# Mutating a nanobody against a bacterial phosphatase domain

The target is a bacterial phosphotyrosine protein phosphatase I domain-containing protein: MKILFICRGNVGRSQVATELYNQKHPNQASSAGTIVDVPGQKLSERSGATNAIIVMKELSIDMSDNITTQLTQNMLDNYDKVVVMAEPENIPEYLSKSSKFEYWDVLDMRGQDLSITRKLRDQIKELIVQRLD

The starting nanobody is: EVQLVESGGGLVQPGGSLRLSCTASGMIRSINGMGWYRQAPGNQRELAATIDNRGLILYADSVKGRFTISRDKNTVYLQMNSLKPEDTAVYYCHLRDKVPRPLVKSYWGQGTQVTVSS

Predicted complex (target, then binder):
């Protein structure tokens, strides 16, 4: 199943979910953000991605060279399901009205300490098993 | 429509305890989670503790082991033990309510002051 994972900035939740899904389903998921500050920037250059990179390295997954991608409406056409973890005020109408739309209430990783970030990573991993496997 | 009523704040000496409670009322559809954020003067609001509808509990490192969050239906509690001066803040109740198209809406209480001072 081809999945597009979406959060606000494409530096935490969506990047984590994509790597966890692709670990089991190689090349089946991609990610994007609804409001990306600098599209195409490496995660290692984003201070908001620091703890997400660390907790994924605990699972032997290196996200340092992943890039941020700005969501566009046409991207939805290439996927079977679109999983959104962005706050409701940051979700464009075309996304929430899509028949492919699924919402996961996962707190934003930005500004969270490492232990919270690790628990959010584990929450996403469990959601993948429960909702997508 | 949705209202959050906090209680339990106050002045306490270092090492003391307080128990916060927050009751949600009004047009609540389905609670995804409830929790407590805090804001000290000059700082941004930060998560202290939260509990979701699946039992996931998150604590900030600064409160872990001293604070215990629990929930009974529409009421969330924060048991605060071994209080320190750095715990002095306004504590805000937070509710995430599920709304149409499985989105959530955030609601915030007015805040309750906790002051830890000798």
């Amino acid at each position: 199943m081809k999945i597009l994972f979406i959060c606000r900035g494409n530096v935490g939740r969506s990047q984590v979910a994509t790597e966890l899904y692709n670990q089991k389903h190689p090349n089946q998921a991609s990610s994007a953000g609804t409001i990306v500050d600098v599209p195409g920037q490496k995660l290692s250059e984003r201070s908001g991605a620091t703890n997400a990179i660390i907790v994924m390295k605990e699972l032997s997954i290196d996200m340092s060279d992943n890039i941020t991608t700005q969501l566009t409406q046409n991207m939805l056409d290439n996927y079977d399901k679109v999983v959104v973890m962005a706050e409701p005020e940051n979700i464009p109408e075309y996304l929430s009205k899509s028949s492919k739309f699924e919402y996961w209430d996962v707190l934003d990783m930005r500004g969270q300490d490492l232990s919270i970030t690790r628990k959010l990573r584990d929450q996403i991993k469990e959601l993948i098993v429960q909702r997508l496997d | 429509e949705v209202q959050l009523v906090e209680s339990g704040g106050g002045l306490v000496q270092p090492g003391g305890s307080l128990r916060l409670s927050c009751t949600a009322s009004g047009m609540i559809r389905s609670i995804n989670g409830m929790g407590w954020y805090r804001q000290a003067p000059g700082n941004q609001r930060e998560l202290a503790a939260t509990i979701d509808n699946r039992g996931l509990i998150l604590y900030a490192d600064s409160v872990k082991g001293r604070f215990t969050i629990s929930r009974d239906k529409n009421t969330v509690y924060l048991q605060m033990n071994s209080l320190k001066p750095e715990d002095t803040a306004v504590y805000y109740c937070h509710l995430r309510d599920k709304v149409p198209r499985p989105l959530v809406k955030s609601y915030w209480g007015q805040g309750t002051q906790v002051t830890v001072s000798s």

The site has two parts. The nanobody's CDR3 lies against the target's strand residues Phe101 and Tyr103 and loop residues Asp105 and Leu107. CDR2 and the adjoining framework meet a target helix bearing Ser115, Ile116, Lys119 and Gln123.

All structures and changes in binding here are predictions, not measurements. Numbering is sequential along each chain. Mutations are made in the baseline, the best nanobody so far.

## Lysine for Arg96, serine for Leu103

With lysine in place of Arg96 and serine in place of Leu103, predicted binding is judged far worse. Arg96 forms a salt bridge with target Asp105 and rests on Leu107, while Leu103 covers target Phe101 and Tyr103. The mutant cannot be placed reliably. Lysine's shorter reach or serine's lack of hydrophobic surface could be responsible.

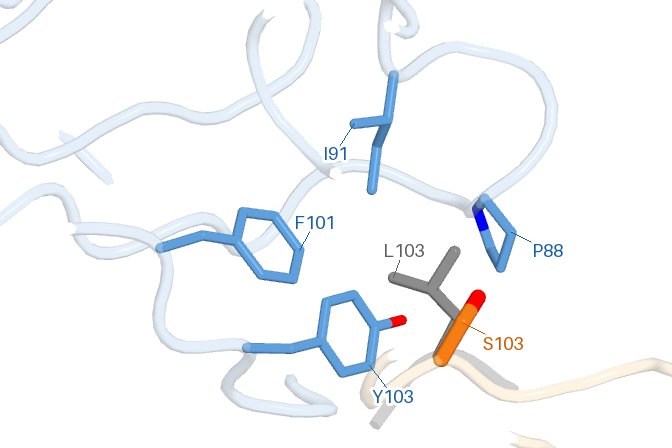
Serine (orange) in place of Leu103 (gray), with target Pro88, Ile91, Phe101 and Tyr103 in blue. These views use one predicted model apiece and draw its polar contacts as dashes; only those that persist from model to model count as bonds in the text.

## Aspartate for Asn32, asparagine for Leu103

Aspartate in place of Asn32, with asparagine in place of Leu103, produces much weaker predicted binding. No convincing complex emerges. Asn32, in CDR1, hydrogen-bonds to target Asp105, which might repel an aspartate. Polar asparagine may also suit the target's aromatic patch poorly.

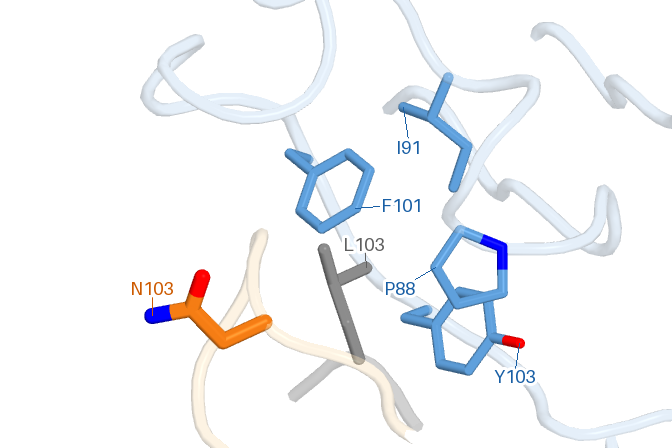
Asparagine in place of Leu103, overlaid on the baseline pose beside target Phe101 and Tyr103.

## Valine for Arg54, aspartate for Leu56

The mutant with valine in place of Arg54 and aspartate in place of Leu56 is expected to bind far less tightly. In CDR2, Arg54 only grazes target Gln123 and Leu127, while Leu56 leans on Gln123. Exchanging that packing for a charge could be costly, but the mutant's position is too uncertain to tell.

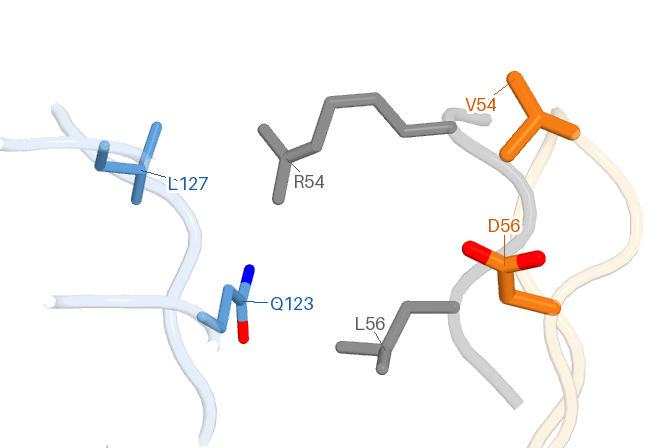
Valine and aspartate in place of Arg54 and Leu56, with target Gln123 and Leu127.

## Threonine for Tyr59

According to the prediction, threonine in place of Tyr59 improves binding, and this mutant becomes the baseline. Both side chains merely brush target Ser115 and Ile116. Neighbouring Leu58, however, now reaches target Leu120, so the smaller residue may help CDR2 settle against the helix.

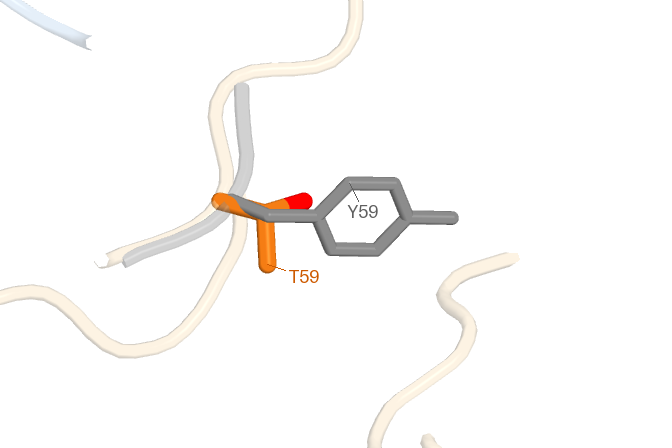
Threonine in place of Tyr59, with no target residue near enough to draw.

## Glycine for Pro102, isoleucine for Leu103

The binder carrying glycine in place of Pro102 and isoleucine in place of Leu103 gains predicted affinity, and both mutations are kept. Ile103 takes over proline's contact with target Pro88 while still covering Phe101 and Tyr103. The binder's Arg101 gains a hydrogen bond to the backbone of target Ser98 and packing against Phe101, although Leu58 leaves target Leu120. A more flexible loop may seat the branched side chain better, but the two contributions cannot be separated.

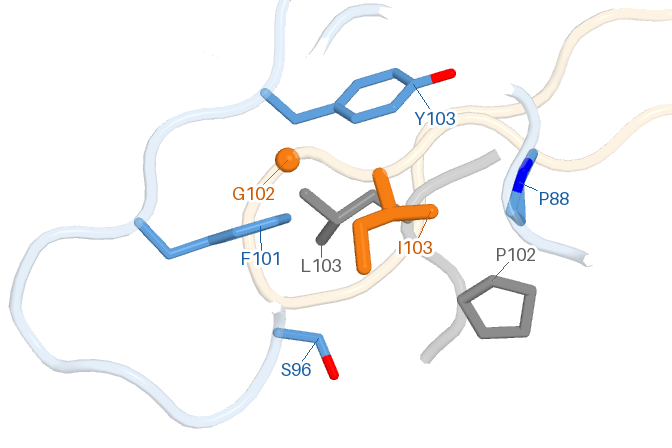
Glycine and isoleucine in place of Pro102 and Leu103, with target Pro88, Phe101 and Tyr103.

## Isoleucine for Leu58, serine for Val104

With isoleucine in place of Leu58 and serine in place of Val104, computed binding is about equivalent, so the baseline stands. Ile58 adds contact with target Leu120, and Ser104 hydrogen-bonds to target Asp105 where valine simply packed. The hydrogen bonds from Asn32 to target Asp105 and from the Ile57 backbone to target Lys119 disappear, perhaps cancelling the gains.

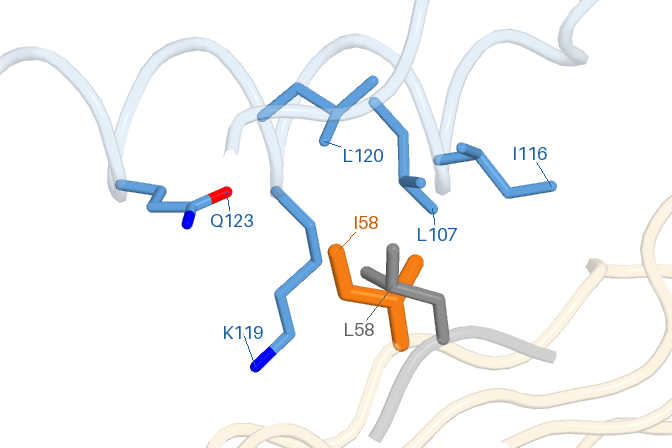
Isoleucine in place of Leu58, with target Ile116, Lys119 and Leu120.

## Leucine for Asp97, alanine for Val104

Leucine in place of Asp97, with alanine in place of Val104, produces tighter predicted binding, and both enter the baseline. Neither residue at 97 holds a steady contact, and alanine meets target Tyr103 and Asp105 as valine did. The gains appear in CDR2, where Arg54 hydrogen-bonds to target Gln130 and Leu58 regains target Leu120. The local contacts do not explain the improvement.

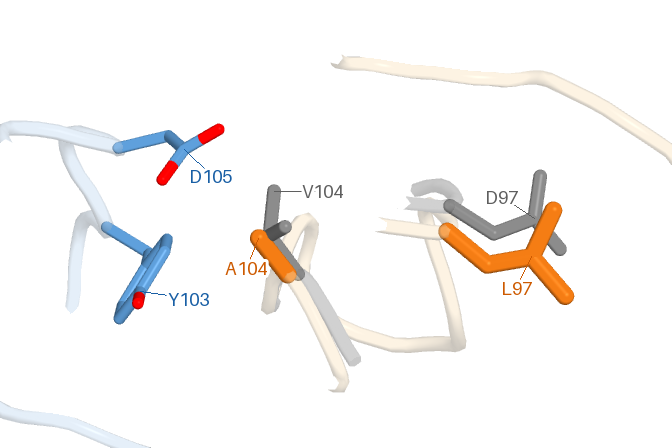
Leucine and alanine in place of Asp97 and Val104, with target Tyr103 and Asp105.

## Tyrosine for Leu58

Taken alone, tyrosine in place of Leu58 is expected to weaken binding greatly. Leucine fits among target Ile116, Lys119 and Leu120, whereas the mutant finds no dependable orientation. Since isoleucine appeared tolerable here, the ring is probably too bulky.

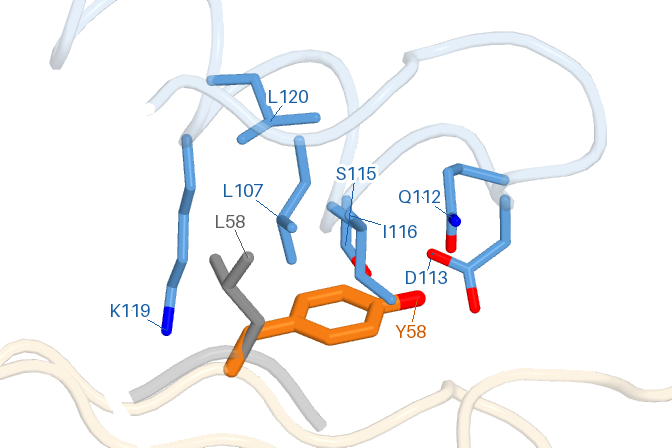
Tyrosine in place of Leu58, overlaid on the baseline pose beside target Ile116, Lys119 and Leu120.

## Tyrosine for Ile103

The prediction has the mutant with tyrosine in place of Ile103 binding far worse. Tyrosine retains the contacts with target Pro88, Phe101 and Tyr103 and even hydrogen-bonds to Ser96. Meanwhile the binder's Arg101 loses target Ser98 and Phe101. The large ring may distort the loop's fit, a cost the new hydrogen bond would not repay.

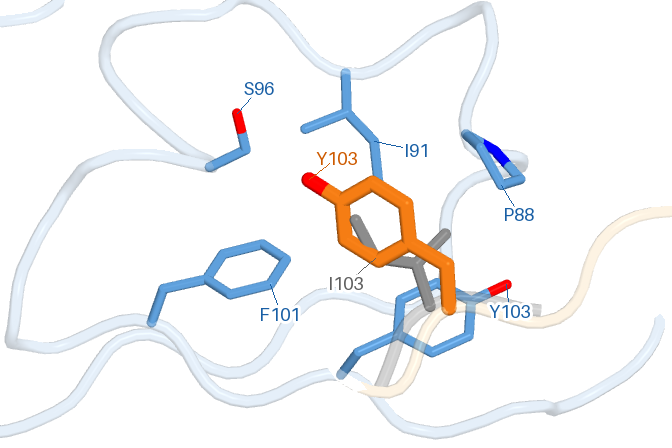
Tyrosine in place of Ile103, with target Pro88, Ser96, Phe101 and Tyr103.

## Valine for Thr50 and Arg101

The binder carrying valine in place of both Thr50 and Arg101 shows a large loss of predicted affinity. Position 50 skims target Leu107 either way. Arg101 hydrogen-bonds to the target backbone at Ser96 and Ser98 and lies against Phe101, while Val101 makes no lasting contact. Valine may be too short there, though an effect from position 50 cannot be excluded.

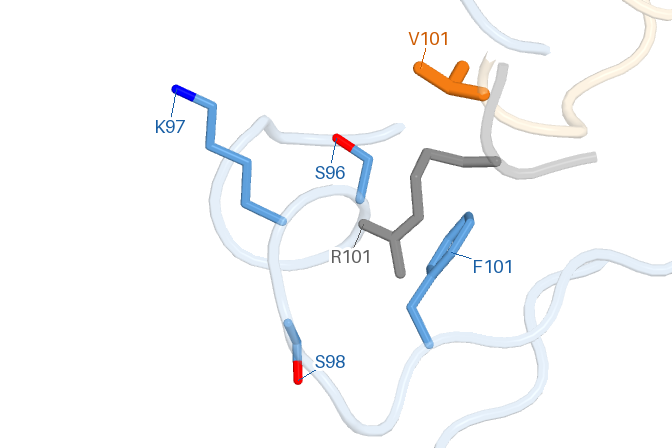
Valine in place of Arg101, with target Ser96, Ser98 and Phe101.

## Isoleucine for Leu56, glycine for Arg96

With isoleucine in place of Leu56 and glycine in place of Arg96, modelled binding is judged far worse. No trustworthy pose remains. The change beside target Gln123 is conservative, so suspicion falls on glycine, which can neither pair with target Asp105 nor cover Leu107 as arginine does.

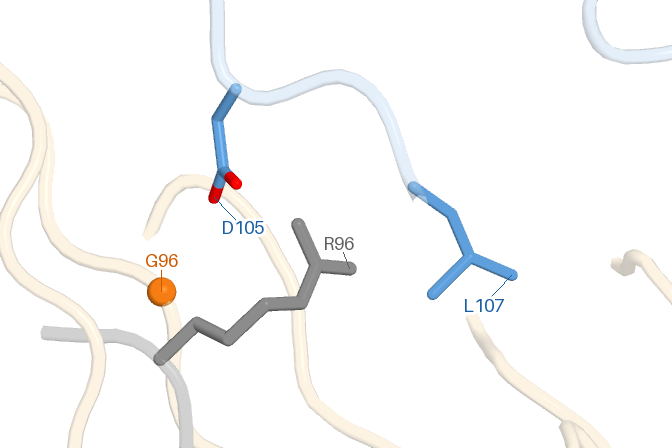
Glycine in place of Arg96, with target Asp105 and Leu107.

## Tyrosine for Arg54

Tyrosine in place of Arg54 leaves predicted binding essentially unaltered and is not adopted. The hydrogen bond to target Gln130 goes without replacement, suggesting that it contributes little, as is common for polar contacts competing with water.

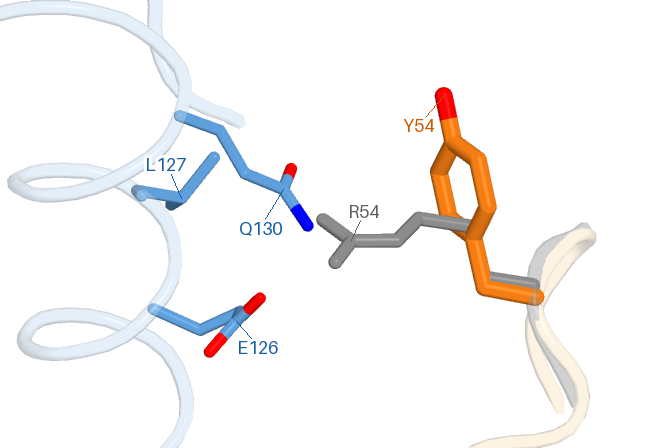
Tyrosine in place of Arg54, with target Glu126, Leu127 and Gln130.

## Leucine for Arg101

The mutant with leucine in place of Arg101 is expected to bind about as tightly as the baseline, which stays. Leucine gives up arginine's hydrogen bonds and its contact with target Phe101, resting on target Ser96 instead. Those bonds seem dispensable, perhaps provided the side chain still reaches the surface.

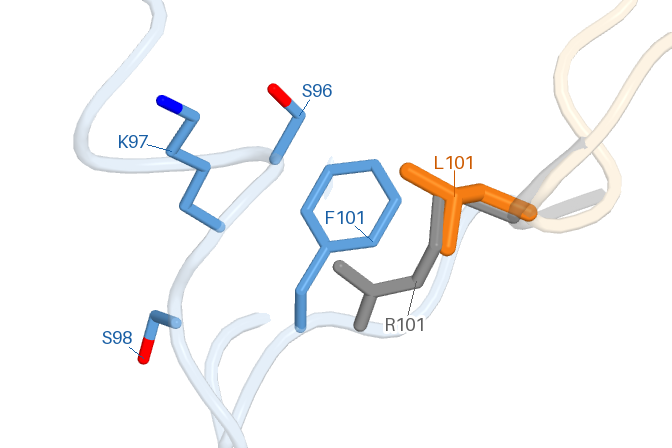
Leucine in place of Arg101, with target Ser96, Ser98 and Phe101.

## Tyrosine for Arg54, threonine for Ile103

According to the prediction, tyrosine in place of Arg54 with threonine in place of Ile103 makes binding far worse. Tyr54 was neutral alone, which implicates threonine. It keeps target Phe101 and Tyr103 but loses Pro88, and the binder's Arg101 loses its hydrogen bonds and packing. Branching apparently cannot substitute for hydrophobic bulk.

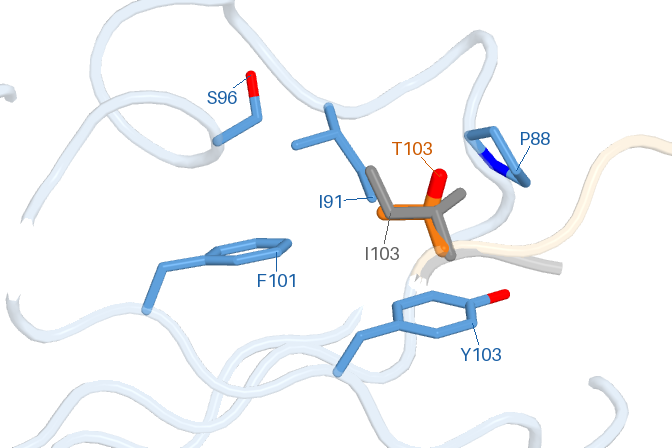
Threonine in place of Ile103, with target Pro88, Phe101 and Tyr103.

## Serine for Leu56 and Ile103

The binder carrying serine in place of both Leu56 and Ile103 shows a steep drop in computed affinity. Ser56 leaves target Gln123, and Ser103 scarcely reaches the aromatic patch. Ile57 also loses its backbone hydrogen bond to target Lys119, and Leu58 lifts off target Ile116 and Leu120. Both halves of the interface seem to loosen.

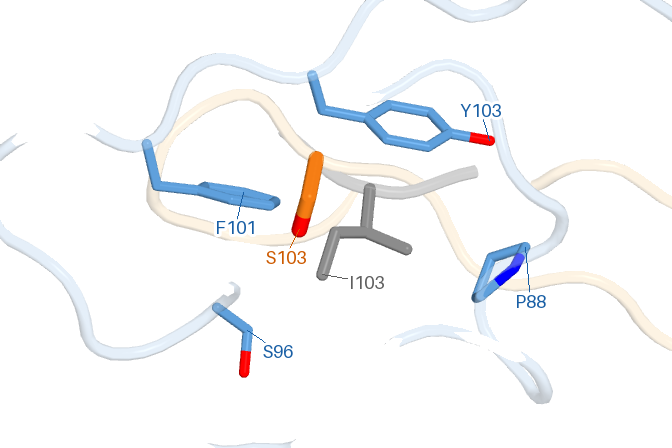
Serine in place of Ile103, with target Pro88, Phe101 and Tyr103.

## Asparagine for Arg96, proline for Ile103

With asparagine in place of Arg96 and proline in place of Ile103, predicted binding is judged far worse. The complex is poorly defined. Neutral asparagine cannot form the salt bridge to target Asp105, and proline may bend CDR3 away from the aromatic patch. Either could suffice.

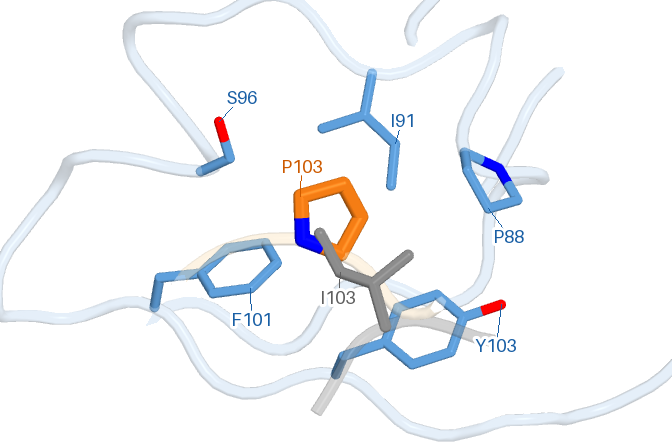
Proline in place of Ile103, with target Pro88, Phe101 and Tyr103.

## Methionine for Leu56, asparagine for Gly102

Methionine in place of Leu56, with asparagine in place of Gly102, produces little change in predicted binding, and neither is kept. Methionine preserves the packing against target Gln123, and asparagine, like glycine, only grazes target Tyr103. Arg54 loses its bond to target Gln130, again without apparent cost.

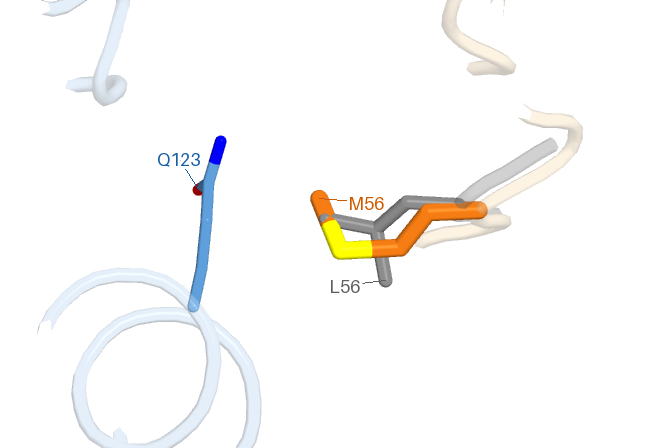
Methionine in place of Leu56, with target Gln123.

## The resulting design

The best design carries Thr59, Leu97, Gly102, Ile103 and Ala104. Its interface is modelled with confidence, and it is predicted to bind far better than the starting nanobody.

Its sequence is: EVQLVESGGGLVQPGGSLRLSCTASGMIRSINGMGWYRQAPGNQRELAATIDNRGLILTADSVKGRFTISRDKNTVYLQMNSLKPEDTAVYYCHLRLKVPRGIAKSYWGQGTQVTVSS

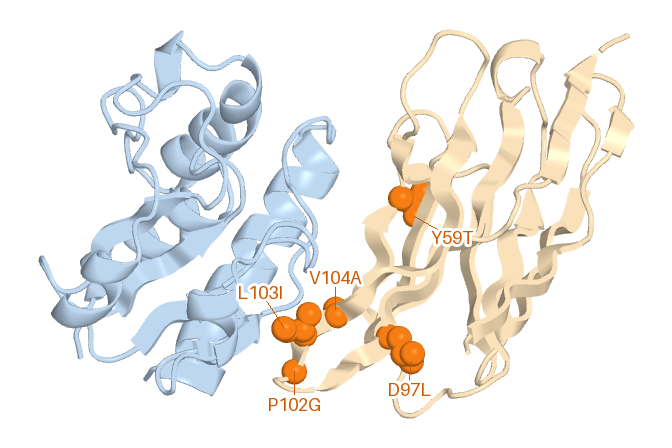
The whole complex, with the target pale blue, the nanobody pale orange and the mutated side chains as orange spheres.

## What this target wants

The predictions favor a medium-sized aliphatic residue, such as isoleucine, at binder position 103 against target Pro88, Phe101 and Tyr103. They favor another at 58 against target Ile116, Lys119 and Leu120, and leucine or methionine at 56 beside target Gln123. Arginine at 96, paired with target Asp105, also looks important, although it was never changed alone.

Positions 54 and 102 appear more forgiving, 101 accepts arginine or leucine, and small residues suit 59 and 104. The changes to avoid are tyrosine at 58 or 103, threonine at 103 and, judging from double mutants, other small polar residues at 56 or 103, proline at 103 and loss of Arg96.